# A two-helix binder on a MarR-family regulator: design review

## The surface being covered

The binder lies across a largely greasy surface built mostly from the target's helices. Phenylalanine, leucine and methionine side chains form its core, while acidic and basic residues and a few loop positions ring the edge. The target is a MarR family transcriptional regulator from Lactobacillus sp.; proteins of this family typically bind DNA as dimers. The binder is a 65-residue minibinder that meets the surface with two helices.

Every structure and every binding effect described here was computed, and none was measured in a laboratory.

Target sequence: MTTSSRDLFNSFGKLMQNRAFMMAVMHQREIAGMDGMRNNGRGQMRLLQLLSQSPDGLTNAEIAELLDIRPSSVSATISRLEDAELVERIPSERDKRAVIVRLSENGQKLFANHDDKVDDLTDKLFSGLTDEDKADLQRLLTKLSHSVADLDLRDFMPRGGEMHHHGGWGRRWF

Starting design: SNEELFERIIDAFMDFMELAMRFIAVMASGGSEESEEEIERLQRELRRQARELIRLIREFVERNQ

Predicted structure:
């Protein structure tokens, strides 16, 4: 079976949406601190994917609520994506006092359904991989997603540092 | 250990995502002449990291079957 570069890239995005995987990512970052993971791409990709599903845009508060993260983390991620010209801030049409965040034209290139430009971008992103490599990676990412669902994630948590987070991330992680 | 391998997978996955986002930003900026060299460099790094991911995840999946 031949795996397209777009499908492979979407498999990375699906793993970023996997709660168990992202809880493990959060846990590891807290253990290691932020010195080796200042910009890990997780928050940026999650935010981009959310905005791709919300073409009219969302406020910072809506983004924070939907992603279950702190508003300060939303602001920092938006600033990074705005600097990269992947998102834009605009006044809300419904409430001119509110600012919404949406994909810029450049950001839309990544997530446009049926757009040949997205296929070209993802083909260039994976250009050094053979068709076999792409198929292997997609298959392995899918298996990893299932394997994480079966893991006892307590094996990856510090014993004395457990805490609970409200809002849908595993309460046992902290 | 199995936990150490999983931690390496997380690091490699996030490193790949960082490189991917940088690549997308360079491509979206409409590139100067210097950006062609950066694109090629990023593509080589992305290839290397993707193959590292294949290796690590395959080992992890095989250990946990």
């Amino acid at each position: 079976m031949t795996t397209s570069s777009r499908d492979l890239f979407n498999s990375f995005g699906k793993l970023m949406q996997n709660r168990a995987f992202m809880m493990a990512v959060m846990h590891q970052r807290e253990i290691a601190g932020m010195d080796g993971m200042r910009n890990n791409g997780r928050g940026q990709m999650r935010l981009l994917q959310l905005l791709s599903q919300s073409p009219d845009g969302l406020t910072n508060a809506e983004i924070a609520e939907l992603l279950d993260i702190r508003p300060s983390s939303v602001s920092a991620t938006i600033s990074r994506l705005e600097d990269a010209e992947l998102v834009e801030r605009i006044p809300s049409e419904r409430d001119k006092r509110a600012v919404i965040v949406r994909l810029s034209e450049n950001g839309q290139k990544l997530f446009a359904n049926h757009d040949d430009k997205v296929d070209d971008l993802t083909d260039k992103l994976f250009s050094g991989l053979t068709d076999e490599d792409k198929a292997d990676l997609q298959r392995l990412l899918t298996k990893l997603s299932h394997s994480v669902a079966d893991l006892d994630l307590r094996d990856f948590m510090p014993r004395g540092g457990e805490m609970h987070h409200h809002g849908g991330w595993g309460r046992r992680w902290f | 250990s199995n936990e150490e391998l999983f931690e390496r997978i997380i690091d490699a996955f996030m490193d790949f995502m960082e490189l991917a986002m940088r690549f997308i930003a360079v491509m979206a900026s409409g590139g100067s002449e210097e950006s062609e060299e950066e694109i090629e460099r990023l593509q080589r790094e992305l290839r290397r990291q993707a193959r590292e991911l294949i290796r690590l995840i395959r080992e992890f999946v095989e250990r946990n079957q």

In the starting model, the binder's helix 1 set Phe6, Ile10, Phe13 and Phe16 against the greasy core. Helix 2 added Ile54 and Ile57, along with Arg51 and Arg58, which paired with the target's Asp133 and Asp136. Each round below changed the running best, which at first was this starting design.

## The greasy core and the Gln28 edge

Round 1 combined three mutations: phenylalanine 6 to tyrosine, phenylalanine 13 to methionine and alanine 50 to glycine. On the binder, Phe6 touched the target's Ala24, Val148 and Phe156. Phe13 sat among Phe12, Leu15, Met16, Phe21 and Leu141, and Ala50 rested on Leu129. On this prediction, the three mutations together would make binding far weaker, so the starting design stayed in place. The variant could not be placed on the target with confidence, which leaves no new contacts to read. Tyrosine brings a polar hydroxyl to a greasy contact and methionine gives up an aromatic ring; either may have contributed.

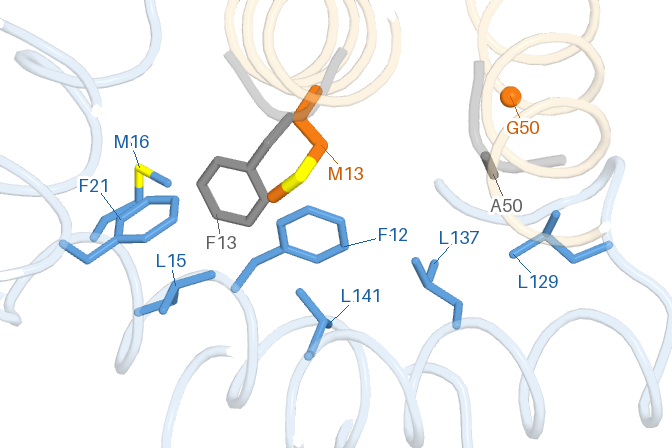
Binder mutations phenylalanine 13 to methionine and alanine 50 to glycine near target residues Phe12, Phe21 and Leu129, with the old side chains gray, the new ones orange and the target's residues blue. These views use one predicted model apiece and draw its polar contacts as dashes; the text follows the consensus of the predictions, so the two can differ.

Round 2 took the starting design and changed glutamate 7 to asparagine, alanine 20 to leucine and phenylalanine 23 to leucine. Glu7 touched the target's Gln28 and made a hydrogen bond to it through its own backbone. Ala20 made only slight contact with Leu125, and Phe23 covered Leu121, Lys124 and Leu125. There is reason to expect, from the model, that this trio makes binding to the target stronger, and all three mutations were carried forward. Asn7 kept both contacts with Gln28. Leu20 now rested on Leu125 and Phe126, while Leu23 kept only Leu125. The added greasy contact at position 20 probably helped, though the round does not separate the three.

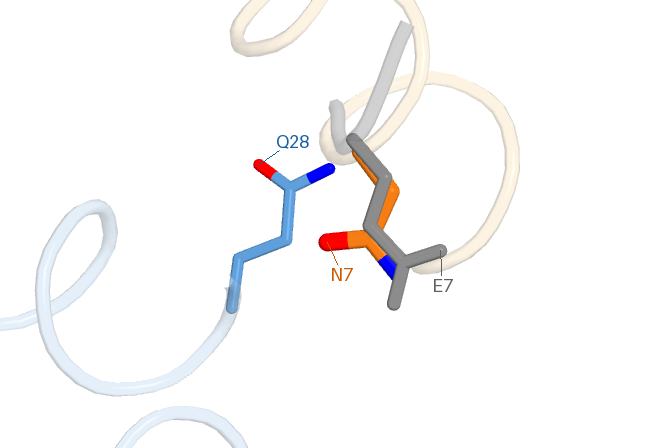
Binder mutation glutamate 7 to asparagine beside the target's Gln28.

## The Leu86–Leu110 pocket and the middle of helix 1

Round 3 changed asparagine 7 to serine, glutamate 18 to serine, isoleucine 24 to lysine and arginine 58 to tyrosine. In the running best, Glu18 made a side-chain hydrogen bond to the backbone of the target's Gly41, and Ile24 sat against Leu86, Leu110 and Leu125. Arg58 formed a salt bridge with Asp136 and touched Leu140, with the like-charged Arg139 close by. The variant is predicted to bind the target far less strongly than the running best, which was kept. No trustworthy placement emerged for it. Lysine would bring a positive charge to a patch of leucines, a plausible part of the problem.

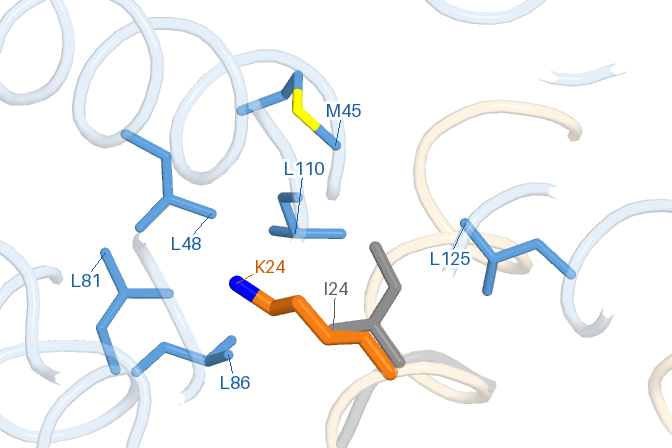
Binder mutation isoleucine 24 to lysine, laid onto the earlier design's pose, near target residues Leu86, Leu110 and Leu125.

Round 4 changed phenylalanine 13 to tyrosine, phenylalanine 16 to tryptophan, methionine 27 to arginine and alanine 28 to threonine. Phe13 now reached the target's Arg42 as well as Phe12, Leu15, Met16 and Phe21, and Phe16 lay on Phe12. Met27 covered Leu121, Lys124 and Leu125, and Ala28 made only light contact around Asn106. On this prediction, the four mutations would make binding far weaker, and none was adopted. The model gave no reliable position for the variant. An arginine at 27 would sit near the target's positively charged Lys124, which may have counted against it.

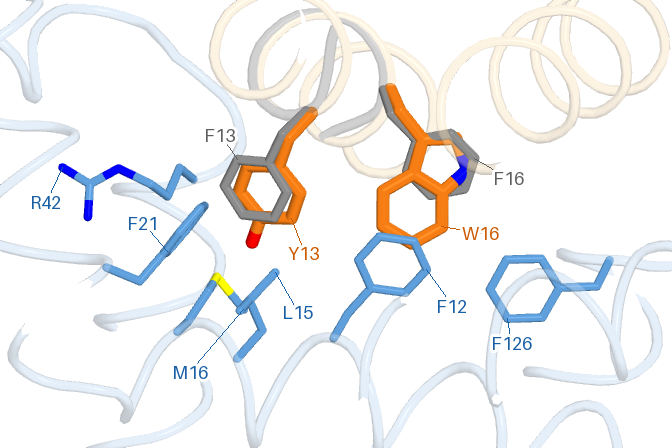
Binder mutations phenylalanine 13 to tyrosine and phenylalanine 16 to tryptophan, laid onto the earlier design's pose, near target residues Phe12, Phe21 and Arg42.

Round 5 changed glutamate 18 to aspartate, isoleucine 24 to valine, methionine 27 to serine and arginine 51 to asparagine. The first three positions had the contacts already described, and Arg51 held a salt bridge with the target's Asp133. There is reason to expect, again from computation, that this set makes binding stronger, and the four mutations joined the running best. Asp18 kept the hydrogen bond to Gly41's backbone and also touched Asn39. Val24 kept all three leucine contacts. Ser27 and Asn51, however, barely met the residues their predecessors had covered. The contacts therefore do not clearly explain the gain, and no single mutation can be credited.

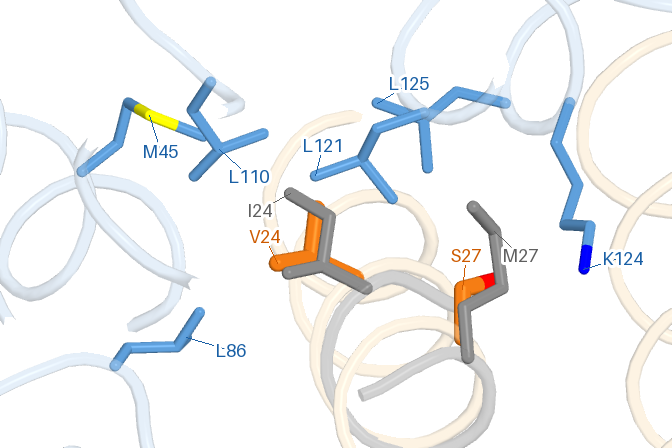
Binder mutations isoleucine 24 to valine and methionine 27 to serine near target residues Leu86, Leu110 and Lys124.

## The Met45 patch and the acidic edge

Round 6 changed asparagine 7 to tyrosine, methionine 17 to serine and arginine 47 to lysine. Asn7 still had its backbone hydrogen bond to the target's Gln28. Met17 touched Met16, Arg42 and Met45, and Arg47 rested on Gly128 and Leu129 while pairing with Asp133. The variant is predicted to bind less strongly than the running best, which stood. Tyr7 reached Phe156 and His166 but lost the backbone hydrogen bond, Ser17 kept only Arg42, and Lys47 held its salt bridge but let go of Gly128. Elsewhere, the binder's Glu36 lost a salt bridge with Lys124. Serine's small, polar side chain offers little to a methionine-rich patch, a likely part of the cost.

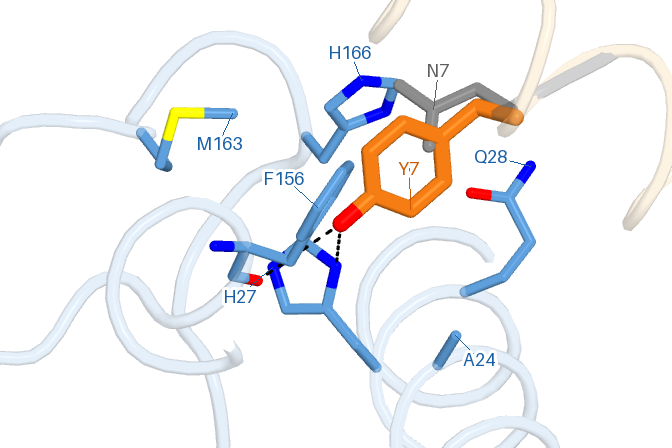
Binder mutation asparagine 7 to tyrosine near target residues Gln28, Phe156 and His166.

Round 7 changed leucine 23 to tryptophan, arginine 47 to lysine and isoleucine 54 to methionine. Leu23 touched the target's Leu125, and Ile54 covered Asp133, Leu137 and Leu140. On this prediction, the combination would make binding far weaker, and the running best was unchanged. The variant had no dependable pose. Tryptophan is much larger than leucine and may not have been accommodated, but the round cannot single it out.

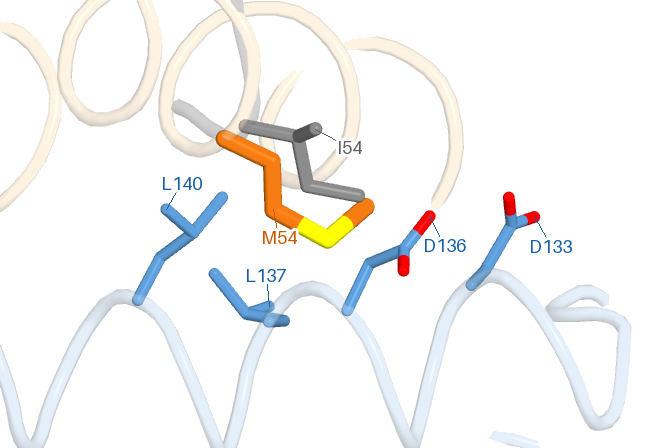
Binder mutation isoleucine 54 to methionine, laid onto the earlier design's pose, near target residues Asp133, Leu137 and Leu140.

Round 8 changed methionine 17 to leucine, leucine 23 to phenylalanine and arginine 58 to aspartate. Arg58 still paired with the target's Asp136, and Met17 and Leu23 had the contacts given above. There is reason to expect that these mutations make binding to the target far weaker, by the model's account, and they were dropped. Its pose could not be trusted. Aspartate at 58 would place a negative charge near Asp136, where repulsion is a reasonable suspicion.

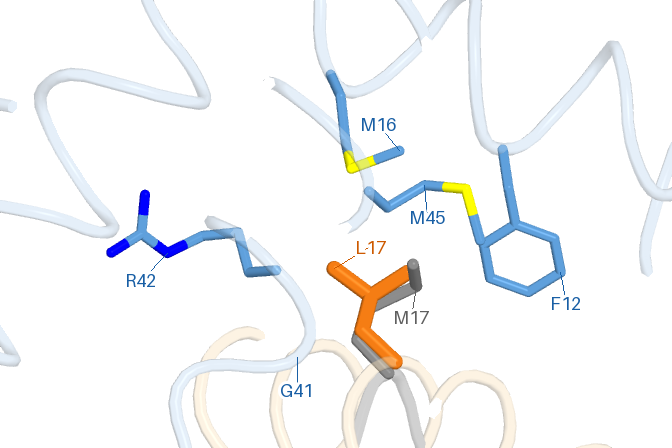
Binder mutation methionine 17 to leucine, laid onto the earlier design's pose, near target residues Met16, Arg42 and Met45.

## The far end of helix 1 and its neighbours

Round 9 changed aspartate 15 to glutamate, valine 24 to serine and serine 29 to tyrosine. Asp15 had no steady contact with the target, Val24 sat on Leu86, Leu110 and Leu125, and Ser29 only brushed Glu85. The variant is predicted to bind far less strongly than the running best, which was retained. The model did not settle on a position for it. Serine is smaller and more polar than valine, a poor match for three leucines.

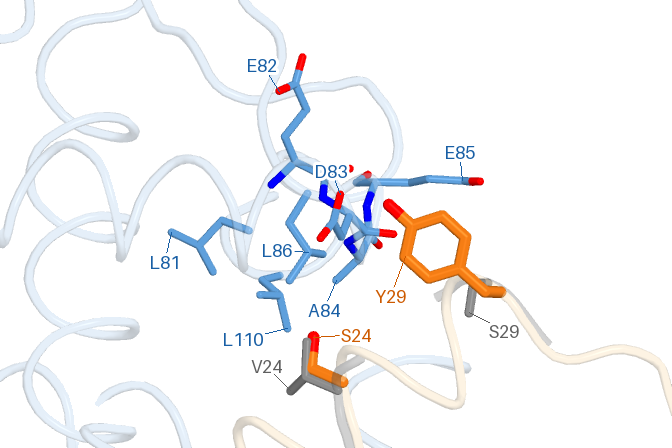
Binder mutations valine 24 to serine and serine 29 to tyrosine, laid onto the earlier design's pose, near target residues Glu85, Leu86 and Leu110.

Round 10 changed asparagine 7 to aspartate, leucine 23 to valine, isoleucine 54 to leucine and valine 61 to leucine. Val61 touched the target's Lys143; the other three positions had the contacts described earlier. On this prediction, the four together would make binding far weaker, so none was kept. With no confident placement, the contacts cannot explain why such modest changes in the greasy side chains came with so large a loss.

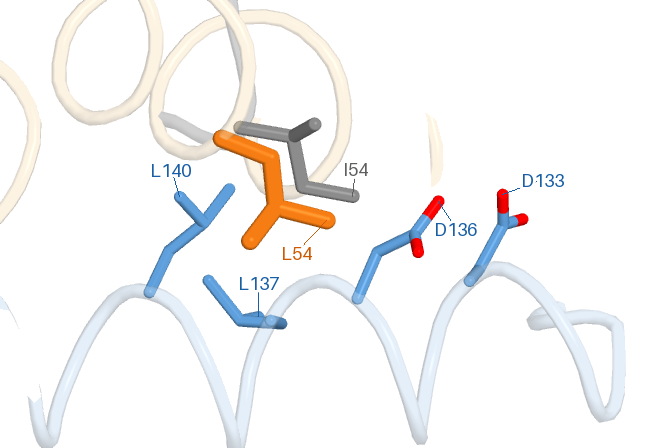
Binder mutation isoleucine 54 to leucine, laid onto the earlier design's pose, near target residues Asp133, Leu137 and Leu140.

Round 11 changed methionine 17 to isoleucine, valine 24 to aspartate and isoleucine 54 to tryptophan. All three old side chains made greasy contacts: Met17 near the target's Met45, Val24 among its leucines, and Ile54 against Leu137 and Leu140. There is reason to expect, on the computed evidence, that this set makes binding far weaker, and the running best held. The variant's pose was too uncertain to read. A negative charge at 24, facing leucines, is a likely contributor.

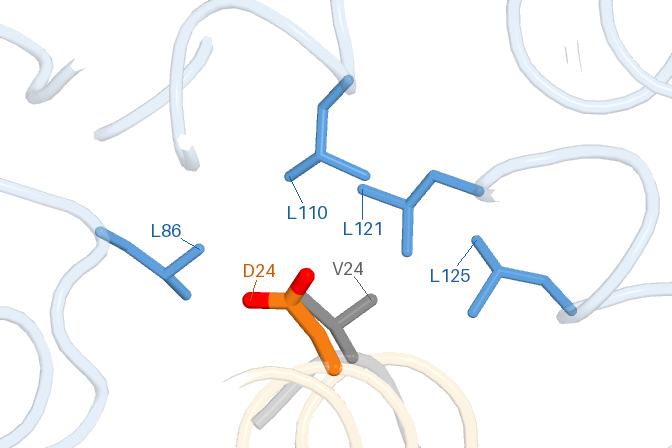
Binder mutation valine 24 to aspartate, laid onto the earlier design's pose, near target residues Leu86, Leu110 and Leu125.

Round 12 changed phenylalanine 6 to methionine, aspartate 15 to tryptophan, valine 24 to isoleucine and valine 61 to methionine. Phe6 by now touched the target's Leu151 in addition to Ala24, Val148 and Phe156. The variant is predicted to bind far less strongly than the running best, which remained the reference. It too lacked a reliable pose. Methionine at 6 gives up an aromatic ring, a possible cost. Isoleucine at 24 had been present in earlier, confidently posed designs, so it is not an obvious culprit.

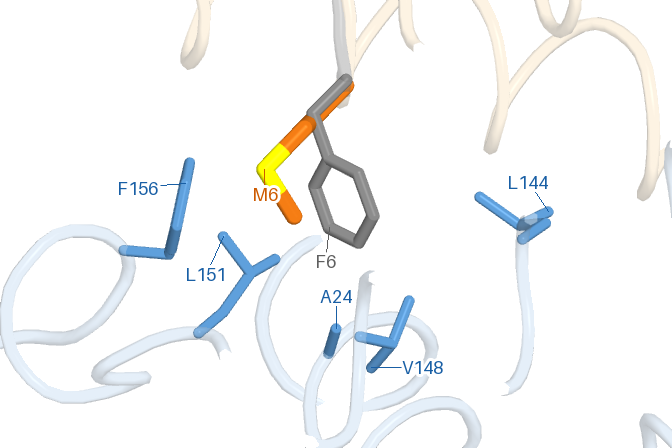
Binder mutation phenylalanine 6 to methionine, laid onto the earlier design's pose, near target residues Ala24, Val148 and Phe156.

## Across both helices

Round 13 changed glutamate 3 to arginine, isoleucine 9 to leucine and leucine 20 to tyrosine. Glu3 lay against the target's Phe156, Ile9 barely reached Leu144, and Leu20 covered Met45, Leu125 and Phe126. On this prediction, the trio would make binding far weaker, and it was not carried forward. Yet Arg3 found Pro158, Leu9 settled on Leu144, and Tyr20 kept its contacts and added Phe9. Elsewhere, the binder's Ala28 lost its backbone hydrogen bond to Asn106, and Arg47 lost its salt bridge with Asp133. Those losses may matter, but they do not fully account for so large a drop.

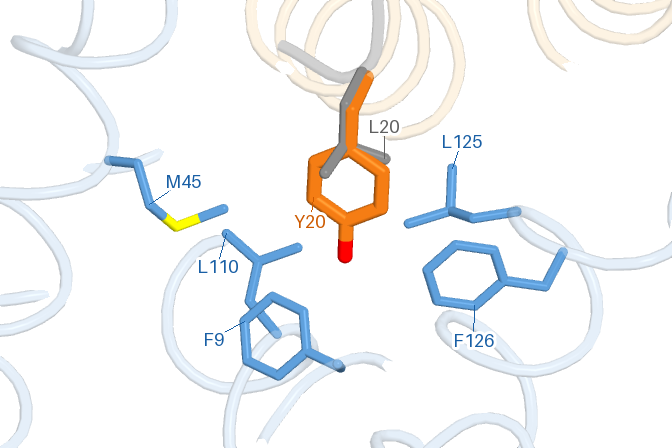
Binder mutation leucine 20 to tyrosine near target residues Phe9, Met45 and Phe126.

Round 14 changed methionine 17 to phenylalanine, valine 24 to isoleucine, glutamine 43 to phenylalanine and isoleucine 54 to leucine. Gln43 hydrogen-bonded to the target's Ser127 and, through its side chain, to the backbone of Lys124. There is reason to expect, as modelled, that the four mutations make binding far weaker, and the running best was left alone. No convincing pose was found. Phenylalanine's side chain cannot hydrogen-bond as glutamine's did, which may explain part of the loss.

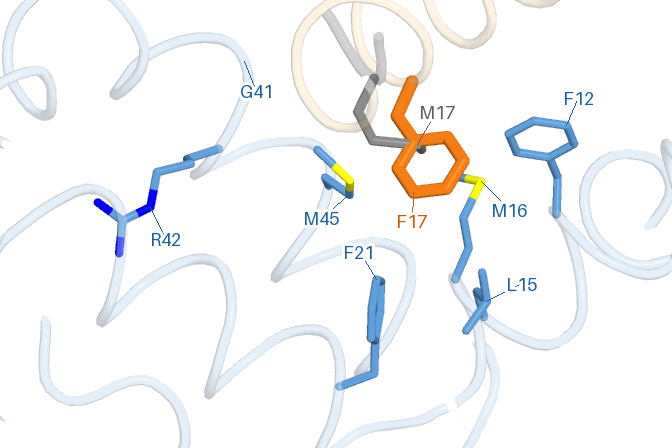
Binder mutation methionine 17 to phenylalanine near target residues Met16, Arg42 and Met45.

Round 15 changed phenylalanine 13 to methionine, valine 24 to tryptophan, arginine 47 to tyrosine and phenylalanine 60 to arginine. Phe13 had also come to touch the target's Val25, and Phe60 lay on Leu144. The variant is predicted to bind far less strongly than the running best, and all four mutations were set aside. Its placement was not credible enough to interpret. Arginine at 60 would trade a greasy contact for a charge, one plausible cost among several.

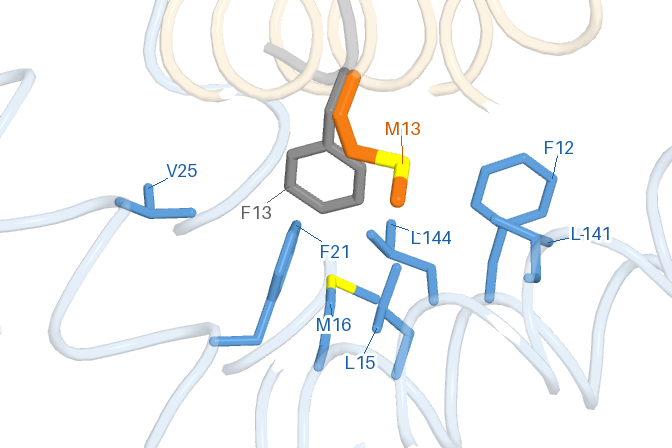
Binder mutation phenylalanine 13 to methionine, laid onto the earlier design's pose, near target residues Phe12, Phe21 and Val25.

Round 16 changed leucine 23 to valine, serine 29 to aspartate and arginine 58 to methionine. Leu23 touched the target's Leu125, Ser29 grazed Glu85, and Arg58 paired with Asp136. On this prediction, the three would make binding far weaker, so the running best stayed as it was. The model again offered no firm pose. Methionine carries no charge to pair with Asp136, and aspartate at 29 would bring a negative charge near Glu85; either could have hurt.

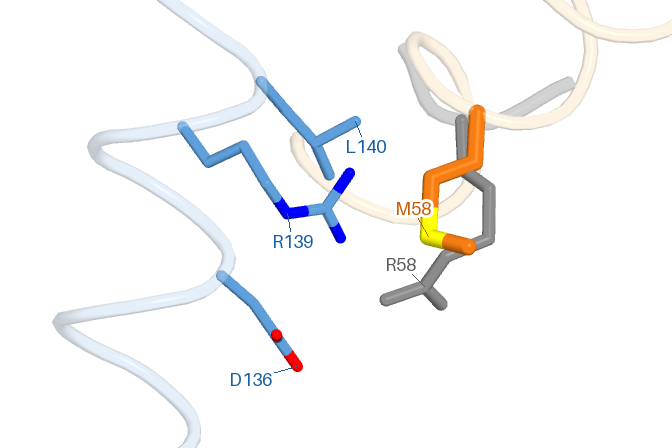
Binder mutation arginine 58 to methionine, laid onto the earlier design's pose, near target residues Asp136, Arg139 and Leu140.

## The complete design

The overall best was the design from round 5, which combines the mutations of rounds 2 and 5. It is predicted to bind far more strongly than the starting design, with a confidently modelled interface.

Final design: SNEELFNRIIDAFMDFMDLLMRLVAVSASGGSEESEEEIERLQRELRRQANELIRLIREFVERNQ

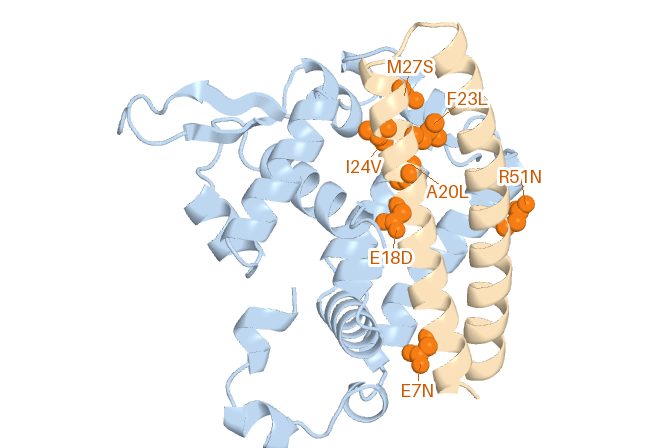
The whole final complex, with the target pale blue, the binder pale orange and the side chains that differ from the start shown as orange spheres.

## What this target wants from a binder

The predictions favor a greasy face on helix 1. Phenylalanines at 6, 13 and 16 cover the target's core around Phe12, Phe21 and Phe156, and every set that replaced one of them was predicted to be far weaker. Leucine at 20 and 23 and methionine at 17 suit the neighbouring patch of Met45, Leu125 and Phe126. Position 24 calls for a compact greasy side chain: sets with lysine, serine, aspartate or tryptophan there all fared badly. The choice between valine and isoleucine remains unsettled.

At the edges, polar groups need a partner. Aspartate at 18 serves Gly41's backbone, glutamine at 43 serves Lys124 and Ser127, and arginines at 47 and 58 face Asp133 and Asp136. Asparagine at 7 sits well beside Gln28, although its hydrogen bond comes from the backbone, so the side chain's own role is unclear. Isoleucine at 54 is worth keeping, since no set that replaced it held up. Position 51 seems more forgiving: its salt bridge disappeared in a round that improved the prediction.

The things to avoid are charges facing the leucines, the loss of aromatic rings from the core, and a negative or uncharged side chain at 58. Because mutations were always tested in groups, these are leanings rather than proven rules for single positions. Testing changes one at a time would show which of them matter.